# Nanobody replacements against Weissella UPF0342 protein QX99_01092

Target, UPF0342 protein QX99_01092: MINIYDNVNAVATDLRETAQYKTLRDAVEALNGNAEAKAVFQRFQQAQMEINQSMQAGQEPAPEQVGAWQEIAGEMDKHDALKTMMEAEQAVNQLLMEINNIITKPIAELYGQD

Starting nanobody, numbered sequentially along the chain: QVQLQESGGGLVQAGGSLRLSCAASGGLALFVVLAWFRQAPGKAREFAAGIRNLGDSTDYEDSVKGRFTISRDNAKNTMYLQMNSLKPEDTAVYYCAATVQYFGGGWFQPSSYDYWGKGTQVTVSS

Structure prediction before any mutation:
Amino acid sequence: MINIYDNVNAVATDLRETAQYKTLRDAVEALNGNAEAKAVFQRFQQAQMEINQSMQAGQEPAPEQVGAWQEIAGEMDKHDALKTMMEAEQAVNQLLMEINNIITKPIAELYGQD
Amino acid sequence: QVQLQESGGGLVQAGGSLRLSCAASGGLALFVVLAWFRQAPGKAREFAAGIRNLGDSTDYEDSVKGRFTISRDNAKNTMYLQMNSLKPEDTAVYYCAATVQYFGGGWFQPSSYDYWGKGTQVTVSS
Repeated sequence: MINIYDNVNAVATDLRETAQYKTLRDAVEALNGNAEAKAVFQRFQQAQMEINQSMQAGQEPAPEQVGAWQEIAGEMDKHDALKTMMEAEQAVNQLLMEINNIITKPIAELYGQD
Repeated sequence: QVQLQESGGGLVQAGGSLRLSCAASGGLALFVVLAWFRQAPGKAREFAAGIRNLGDSTDYEDSVKGRFTISRDNAKNTMYLQMNSLKPEDTAVYYCAATVQYFGGGWFQPSSYDYWGKGTQVTVSS
């Protein structure tokens, strides 16, 4: 009997050894050690949560919320630690997309997709 | 309510170009990740290109890399997909998608997106 979950767990273990994962880990650690950049990231997370609450209530965000978001976006661009983390997240996302393409290829082949 | 609206689709000959637009009510600045997905007849909706609102990072599916360019225009609150060197296999309904939630991966998955346009048809003839 094939246990696909054992192999999936092994992939997750191997993920931790990839250059992409290690770069993201290091970027997160560097952010956590940079009080100013971390504070900006926390403000970003708080603003995102507030906007999400308004949109879930069926409301467009107020002009004040839009302005605050734009200010926070500008603040994030000033911190190399945040830019580095976002680049590292992109690399992990690309890796995950490649893994997904490998896993789903057998299904795509059933429908004649090359 | 926030709504996304695609435009710019149509019929084009192979080797040609199209530029898709996605306008959002309330502006694009609120979204953390913006993306284009496509759905060919009889197939699943698949990631084509994505752009983060912060840091200017872009991602492309391998079959469109080098031919498609995702961008945004803050003054017009519009995201674009420039599609060059079009092939018949690019024929699909193209959807813009967006999310306000920040997370550390998986932006290629449709389930990661909260907001979707209605789609615009792109047909590439041989």

All structures and outcomes here come from computation, and no affinity has been measured.

## Trial 1

Given Val100Phe + Phe108Leu, the model would expect diminished binding. In the starting design, these CDR3 positions hold separate patches of the target: Val100 lies against Asn52 and Met55, and Phe108 against Leu96, Met97 and Asn100. The variant cannot be placed reliably on the target, so its contacts offer no explanation. The starting design remains the incumbent.

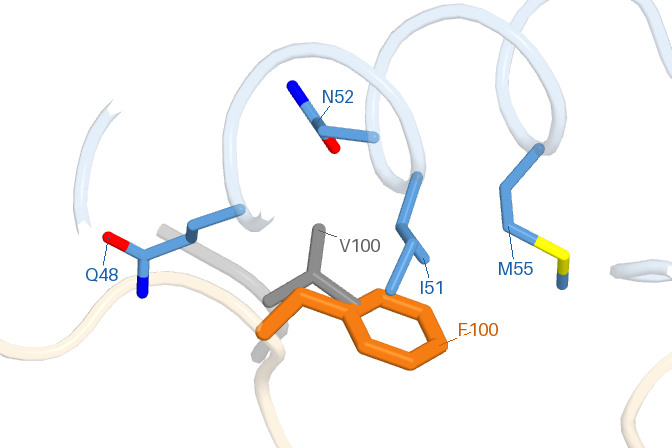
Val100Phe near target Gln48, Ile51, Asn52 and Met55, with the old side chain gray, the new one orange and target residues blue. Here and below, any dashes link polar atoms that lie close in one sampled model; the text goes by what most predictions agree on, which may be fewer bonds.

## Trial 2

Binding-wise, the Gly26Phe + Leu30Phe + Gly106Leu variant is predicted to be improved. In CDR1, Gly26 only grazes target Glu60, whereas Phe26 covers target Met55 and the loop from Gly58 to Pro61. Phe30 keeps leucine's contacts with target Pro61 and Val66, adds Ile51, Met55 and Trp69, and hydrogen-bonds through its backbone to Gln48. Leu106 loses glycine's backbone bond to target Asn93.

Burying more nonpolar surface plausibly helps, though no replacement is isolated. This variant becomes the incumbent.

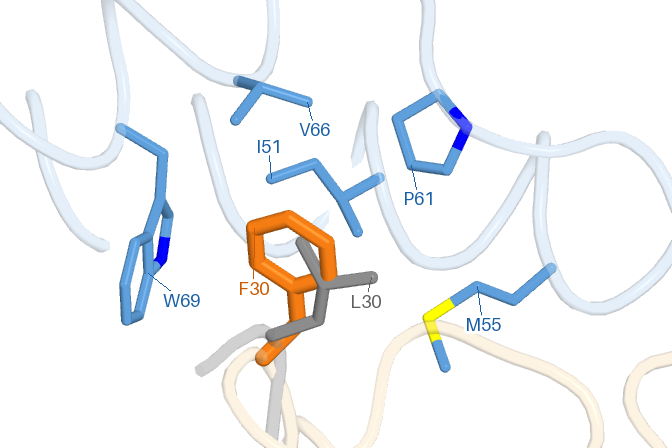
Leu30Phe with target Ile51, Met55, Pro61, Val66 and Trp69.

## Trial 3

Logged Phe26Gly + Ser57Gly + Gly104Pro. Predicted affinity for the target: roughly maintained. Gly26 gives up most contact with the target loop, and Gly57 in CDR2 drops a hydrogen bond to target Gln90. Pro104 rests against target Glu89 in place of glycine's backbone bond. These losses cost surprisingly little, perhaps because binder Leu54 and Val100 regain contacts. The incumbent stays.

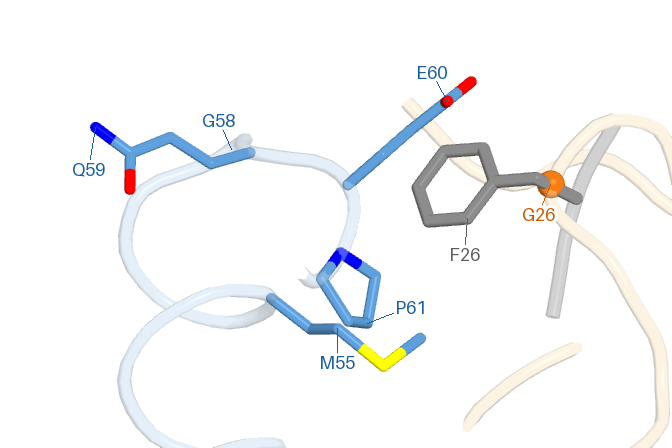
Phe26Gly beside target Met55 and the Gly58 to Pro61 loop.

## Trial 4

The Phe26Gly + Phe103Tyr + Gly104Leu variant is predicted to lose affinity. The loop coverage goes again, and Tyr103, like the phenylalanine before it, only brushes the target. Leu104 loses the backbone bond to target Glu89 and finds no lasting partner. Since Phe26Gly was tolerated in trial 3, suspicion falls on the CDR3 replacements. The incumbent stays.

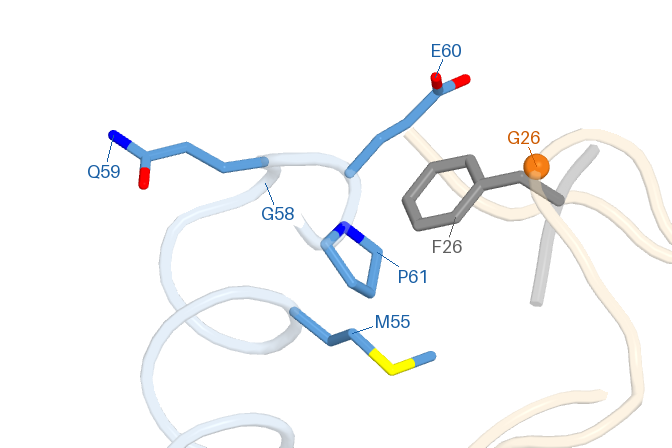
Phe26Gly with target Met55, Gly58, Gln59, Glu60 and Pro61.

## Trial 5

Given Phe108Tyr, the model would expect essentially unaltered binding. Tyrosine sits against target Leu96, Met97 and Asn100 just as phenylalanine does. The ring appears to supply what this largely nonpolar patch needs, and the hydroxyl adds no hydrogen bond. The incumbent keeps Phe108.

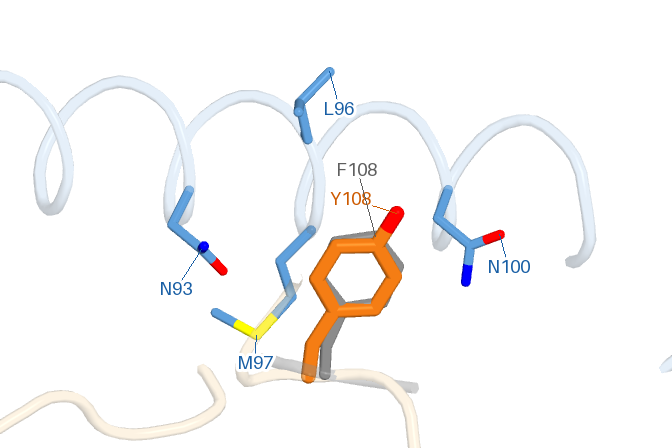
Phe108Tyr with target Asn93, Leu96, Met97 and Asn100.

## Trial 6

Binding-wise, the Gly104Ile variant is predicted to be impaired. The backbone bond from Gly104 to target Glu89 disappears, and isoleucine makes no stable contact in return. A bulky, branched side chain may disfavor the local shape of CDR3, although proline was tolerated here in trial 3's combination. Gly104 stays.

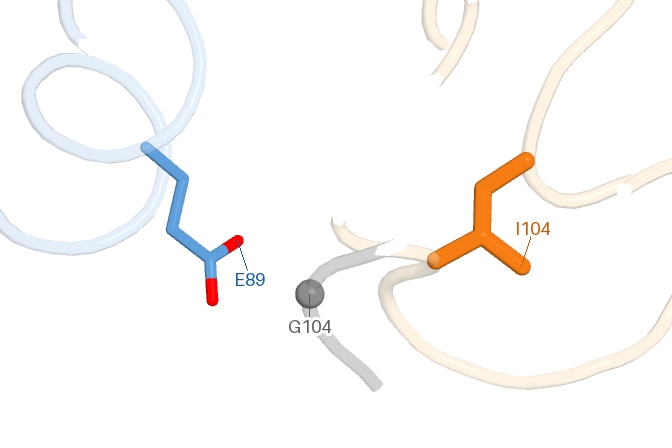
Gly104Ile near target Glu89.

## Trial 7

Logged Asp59Arg. Predicted affinity for the target: worsened. Asp59 in CDR2 hydrogen-bonds to target Gln90, while the longer arginine lies against target Gln94 instead. Reversing the charge yields no salt bridge, and the new contact apparently fails to make up for the change. Asp59 stays.

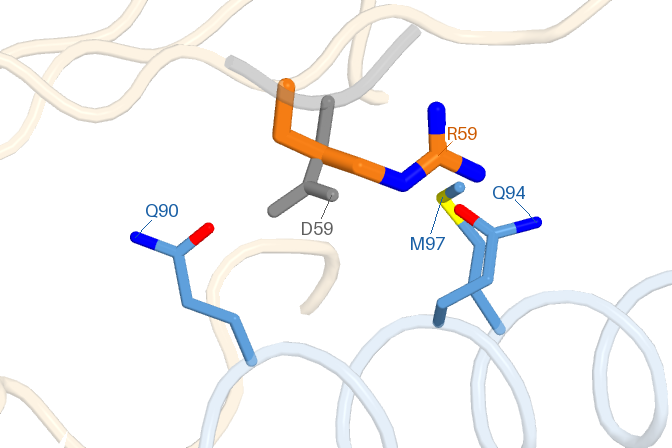
Asp59Arg with target Gln90, Gln94 and Met97.

## Trial 8

The Gly105Leu variant is predicted to gain affinity. Gly105 makes a backbone hydrogen bond to target Asn93, whereas Leu105 only skims Glu89 and Asn93, so the contacts do not explain the gain. One possibility is that leucine restricts a flexible, glycine-rich part of CDR3. Leu105 joins the incumbent.

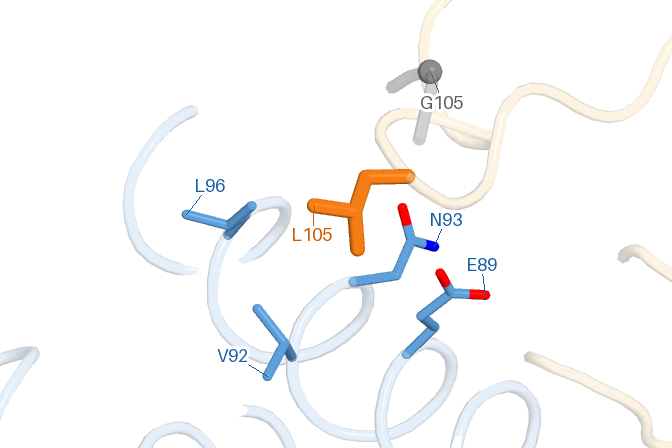
Gly105Leu with target Glu89, Val92, Asn93 and Leu96.

## Trial 9

Given Val100Thr + Asp114Phe + Tyr115Leu, the model would expect greatly diminished binding. Thr100 keeps the backbone bond to target Gln48 but loses valine's packing against Gln48 and Asn52. Phe114 meets target Asn52 more fully than aspartate does.

Tyr115, at the end of CDR3, hydrogen-bonds to target Asn52 and Gln56 and leans on Met55 and Gln56. Leu115 retains none of this, and binder Gln1 and Val2 lose their backbone bonds to the same stretch. The tyrosine is a likely, though unisolated, cause. The incumbent stays.

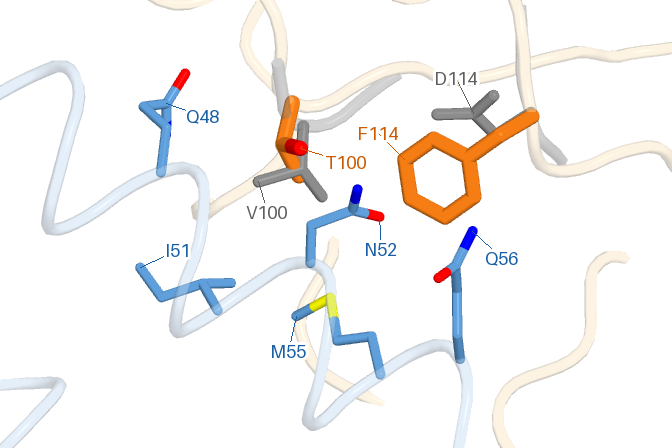
Val100Thr + Asp114Phe with target Gln48, Ile51, Asn52, Met55 and Gln56.

## Trial 10

Binding-wise, the Phe26His + Gly104Lys + Tyr115Gln variant is predicted to be impaired. His26 hydrogen-bonds to target Glu60 but leaves the rest of the loop uncovered. Lys104 finds no steady partner, even with target Glu89 nearby. Gln115 keeps contact with target Met55 without tyrosine's hydrogen bonds, and the binder's N-terminal bonds to Met55 and Gln56 go again. Any of the replacements could contribute. The incumbent stays.

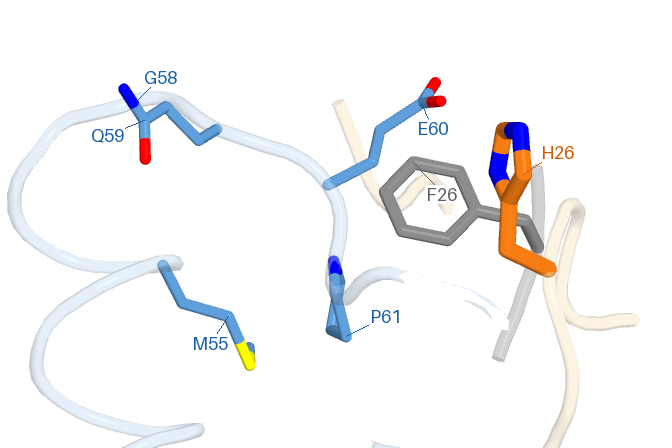
Phe26His beside target Met55 and the Gly58 to Pro61 loop.

## Trial 11

Logged Arg52Pro + Gly104Ser. Predicted affinity for the target: sharply worsened. Arg52 in CDR2 rests against target Gln90, which proline hardly reaches, and Ser104 loses glycine's light contact with target Glu89. The binder's distant N-terminal backbone bonds also vanish. Proline may distort the strand leading into CDR2 and shift the whole pose, but serine's share is unknown. The incumbent stays.

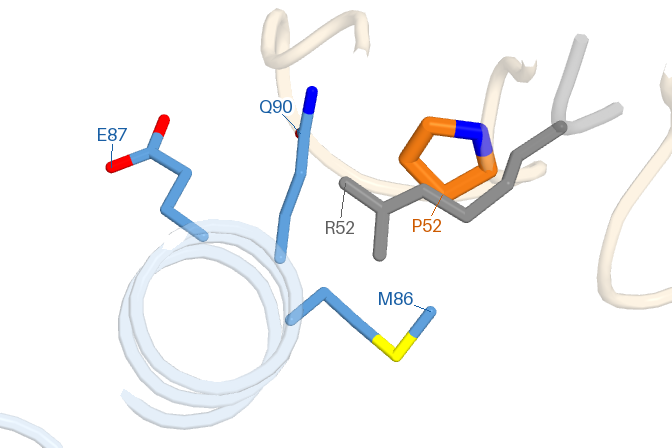
Arg52Pro with target Met86, Glu87 and Gln90.

## Trial 12

The Phe31Leu + Ser57Gly variant is predicted to gain affinity. Leu31 preserves the nonpolar contact with target Met55 using a smaller side chain. Gly57 and binder Asp59 lose their hydrogen bonds to target Gln90, while framework Glu46 gains one to target Gln113. These exchanges do not clearly account for the gain, and neither replacement is tested alone. Both enter the incumbent.

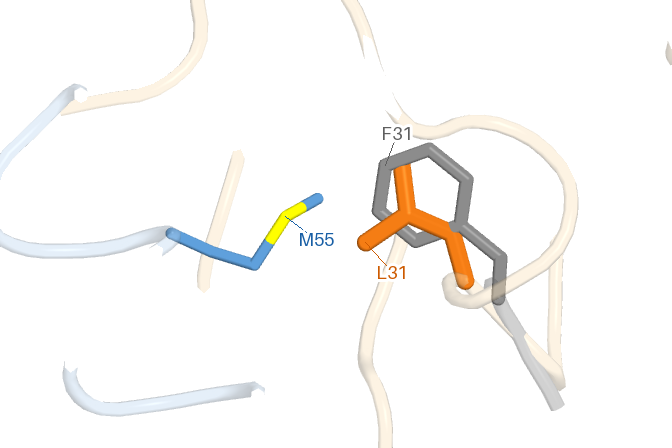
Phe31Leu against target Met55.

## Trial 13

Given Tyr115Asp, the model would expect greatly diminished binding. Tyr115 hydrogen-bonds to target Asn52 and the backbone of Gln56, with its ring against Met55 and Gln56. The short, charged aspartate scarcely reaches Gln56. This isolated replacement suggests that the site needs tyrosine's combination of reach, ring and hydroxyl, consistent with the leucine and glutamine variants. Tyr115 stays.

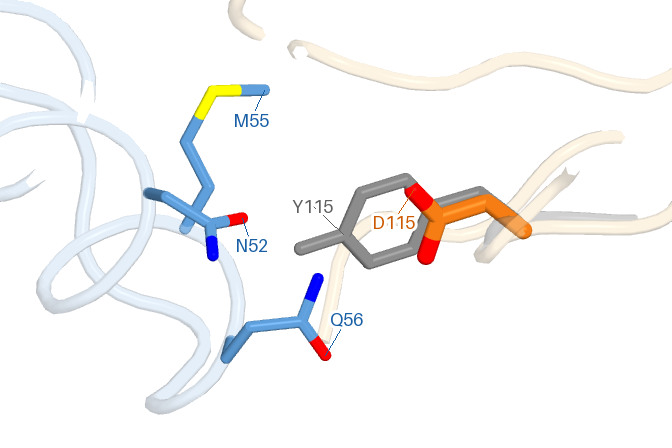
Tyr115Asp with target Asn52, Met55 and Gln56.

## Trial 14

Binding-wise, the Val32Asn + Trp107Gln variant is predicted to be impaired. Asn32 keeps valine's contact with target Trp69 and adds a hydrogen bond to Gln48. Gln107 preserves the backbone bond to target Asn93 but loses tryptophan's broad contact with Glu89, Gln90 and Asn93. A flat ring can cover even polar helical residues, and losing that cover may outweigh the new bond. The incumbent stays.

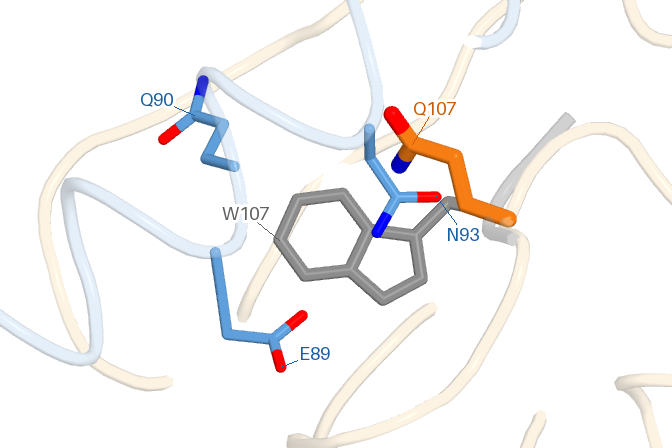
Trp107Gln with target Glu89, Gln90 and Asn93.

## Trial 15

Logged Val32Asn + Phe103Arg + Trp107Gln. Predicted affinity for the target: sharply worsened. Phe103, peripheral in trial 4, now nestles among target Phe41, Phe44, Met76, Met85 and Met86 in the incumbent. Arg103 holds none of these contacts. Gln107 again keeps only its backbone bond, and Asn32 slips off target Trp69.

Only Phe103Arg separates this variant from trial 14, so the deeper loss probably reflects a charged group being unsuited to that hydrophobic pocket. The incumbent stays.

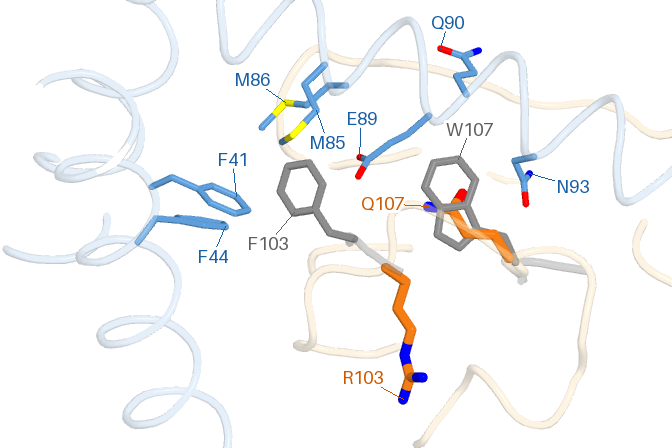
Phe103Arg + Trp107Gln with target Phe41, Phe44, Met85, Met86, Glu89, Gln90 and Asn93.

## Trial 16

The Gly104Pro + Trp107Gln variant is predicted to lose much of its affinity. Proline, which has no backbone NH, drops the bond to target Glu89 and only grazes Asn93. Gln107 again gives up the ring contacts, and the binder's N-terminal bonds to target Met55 and Gln56 disappear. Altering both positions may loosen CDR3's hold on this helix. The incumbent stays.

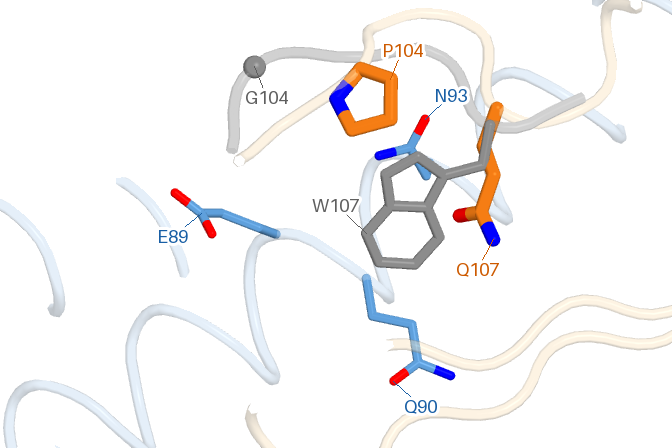
Gly104Pro + Trp107Gln with target Glu89, Gln90 and Asn93.

## Trial 17

Given Gln101Lys + Gly104Pro, the model would expect greatly diminished binding. Lys101, like glutamine, makes only marginal contact near target Gln48. Pro104 lies against target Glu89 and trades glycine's bond there for a backbone bond to Asn93, while the binder's N-terminal bonds are lost again. Proline was tolerated in trial 3, so the cost may come from lysine or from the since-altered binder, which now carries Leu105. The incumbent stays.

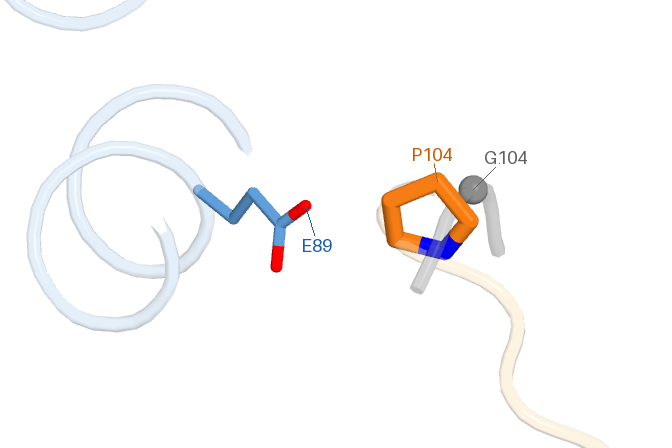
Gly104Pro near target Glu89.

## The resulting design

The best design is the incumbent from trial 12, carrying Gly26Phe + Leu30Phe + Phe31Leu + Ser57Gly + Gly105Leu + Gly106Leu. Its interface is modelled with confidence, and it is predicted to bind far better than the starting nanobody.

Final sequence: QVQLQESGGGLVQAGGSLRLSCAASFGLAFLVVLAWFRQAPGKAREFAAGIRNLGDGTDYEDSVKGRFTISRDNAKNTMYLQMNSLKPEDTAVYYCAATVQYFGLLWFQPSSYDYWGKGTQVTVSS

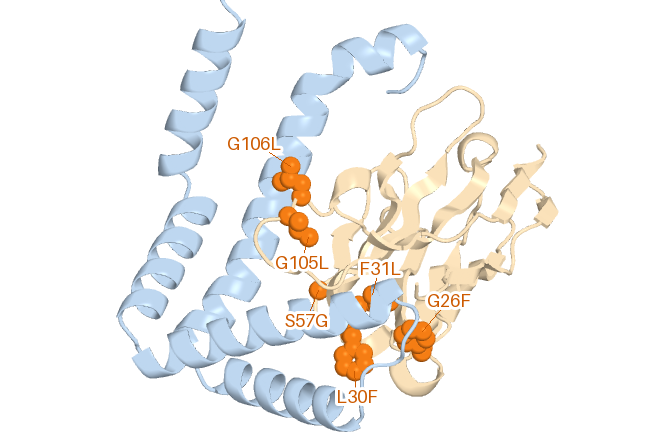
The whole final complex, with the target pale blue, the binder pale orange and side chains that differ from the start as orange spheres.

## What this target wants

The predictions favor nonpolar and aromatic coverage along CDR3. Binder Phe103 fills the pocket around target Phe44 and Met86, Trp107 covers target Glu89, Gln90 and Asn93, and either phenylalanine or tyrosine at 108 suits target Leu96 and Met97. Glycine is the safest choice at binder position 104, while leucine is favored at 105, where the final model shows a backbone bond to target Asn93.

Around target Met55, the predictions favor binder Tyr115, with its ring and hydrogen bonds, alongside backbone bonds from binder Gln1 and Val2. Phe26, Phe30 and Leu31 provide hydrophobic cover from CDR1, although they arrived in combinations and one variant lacking Phe26 held its ground.

The clearest things to avoid are charge at binder position 103, aspartate at 115, isoleucine at 104 and arginine at 59. Glutamine at 107 and proline at 52 also look unfavorable, though only in combinations. In these predictions, a new hydrogen bond is no assurance that lost aromatic contact will be repaid.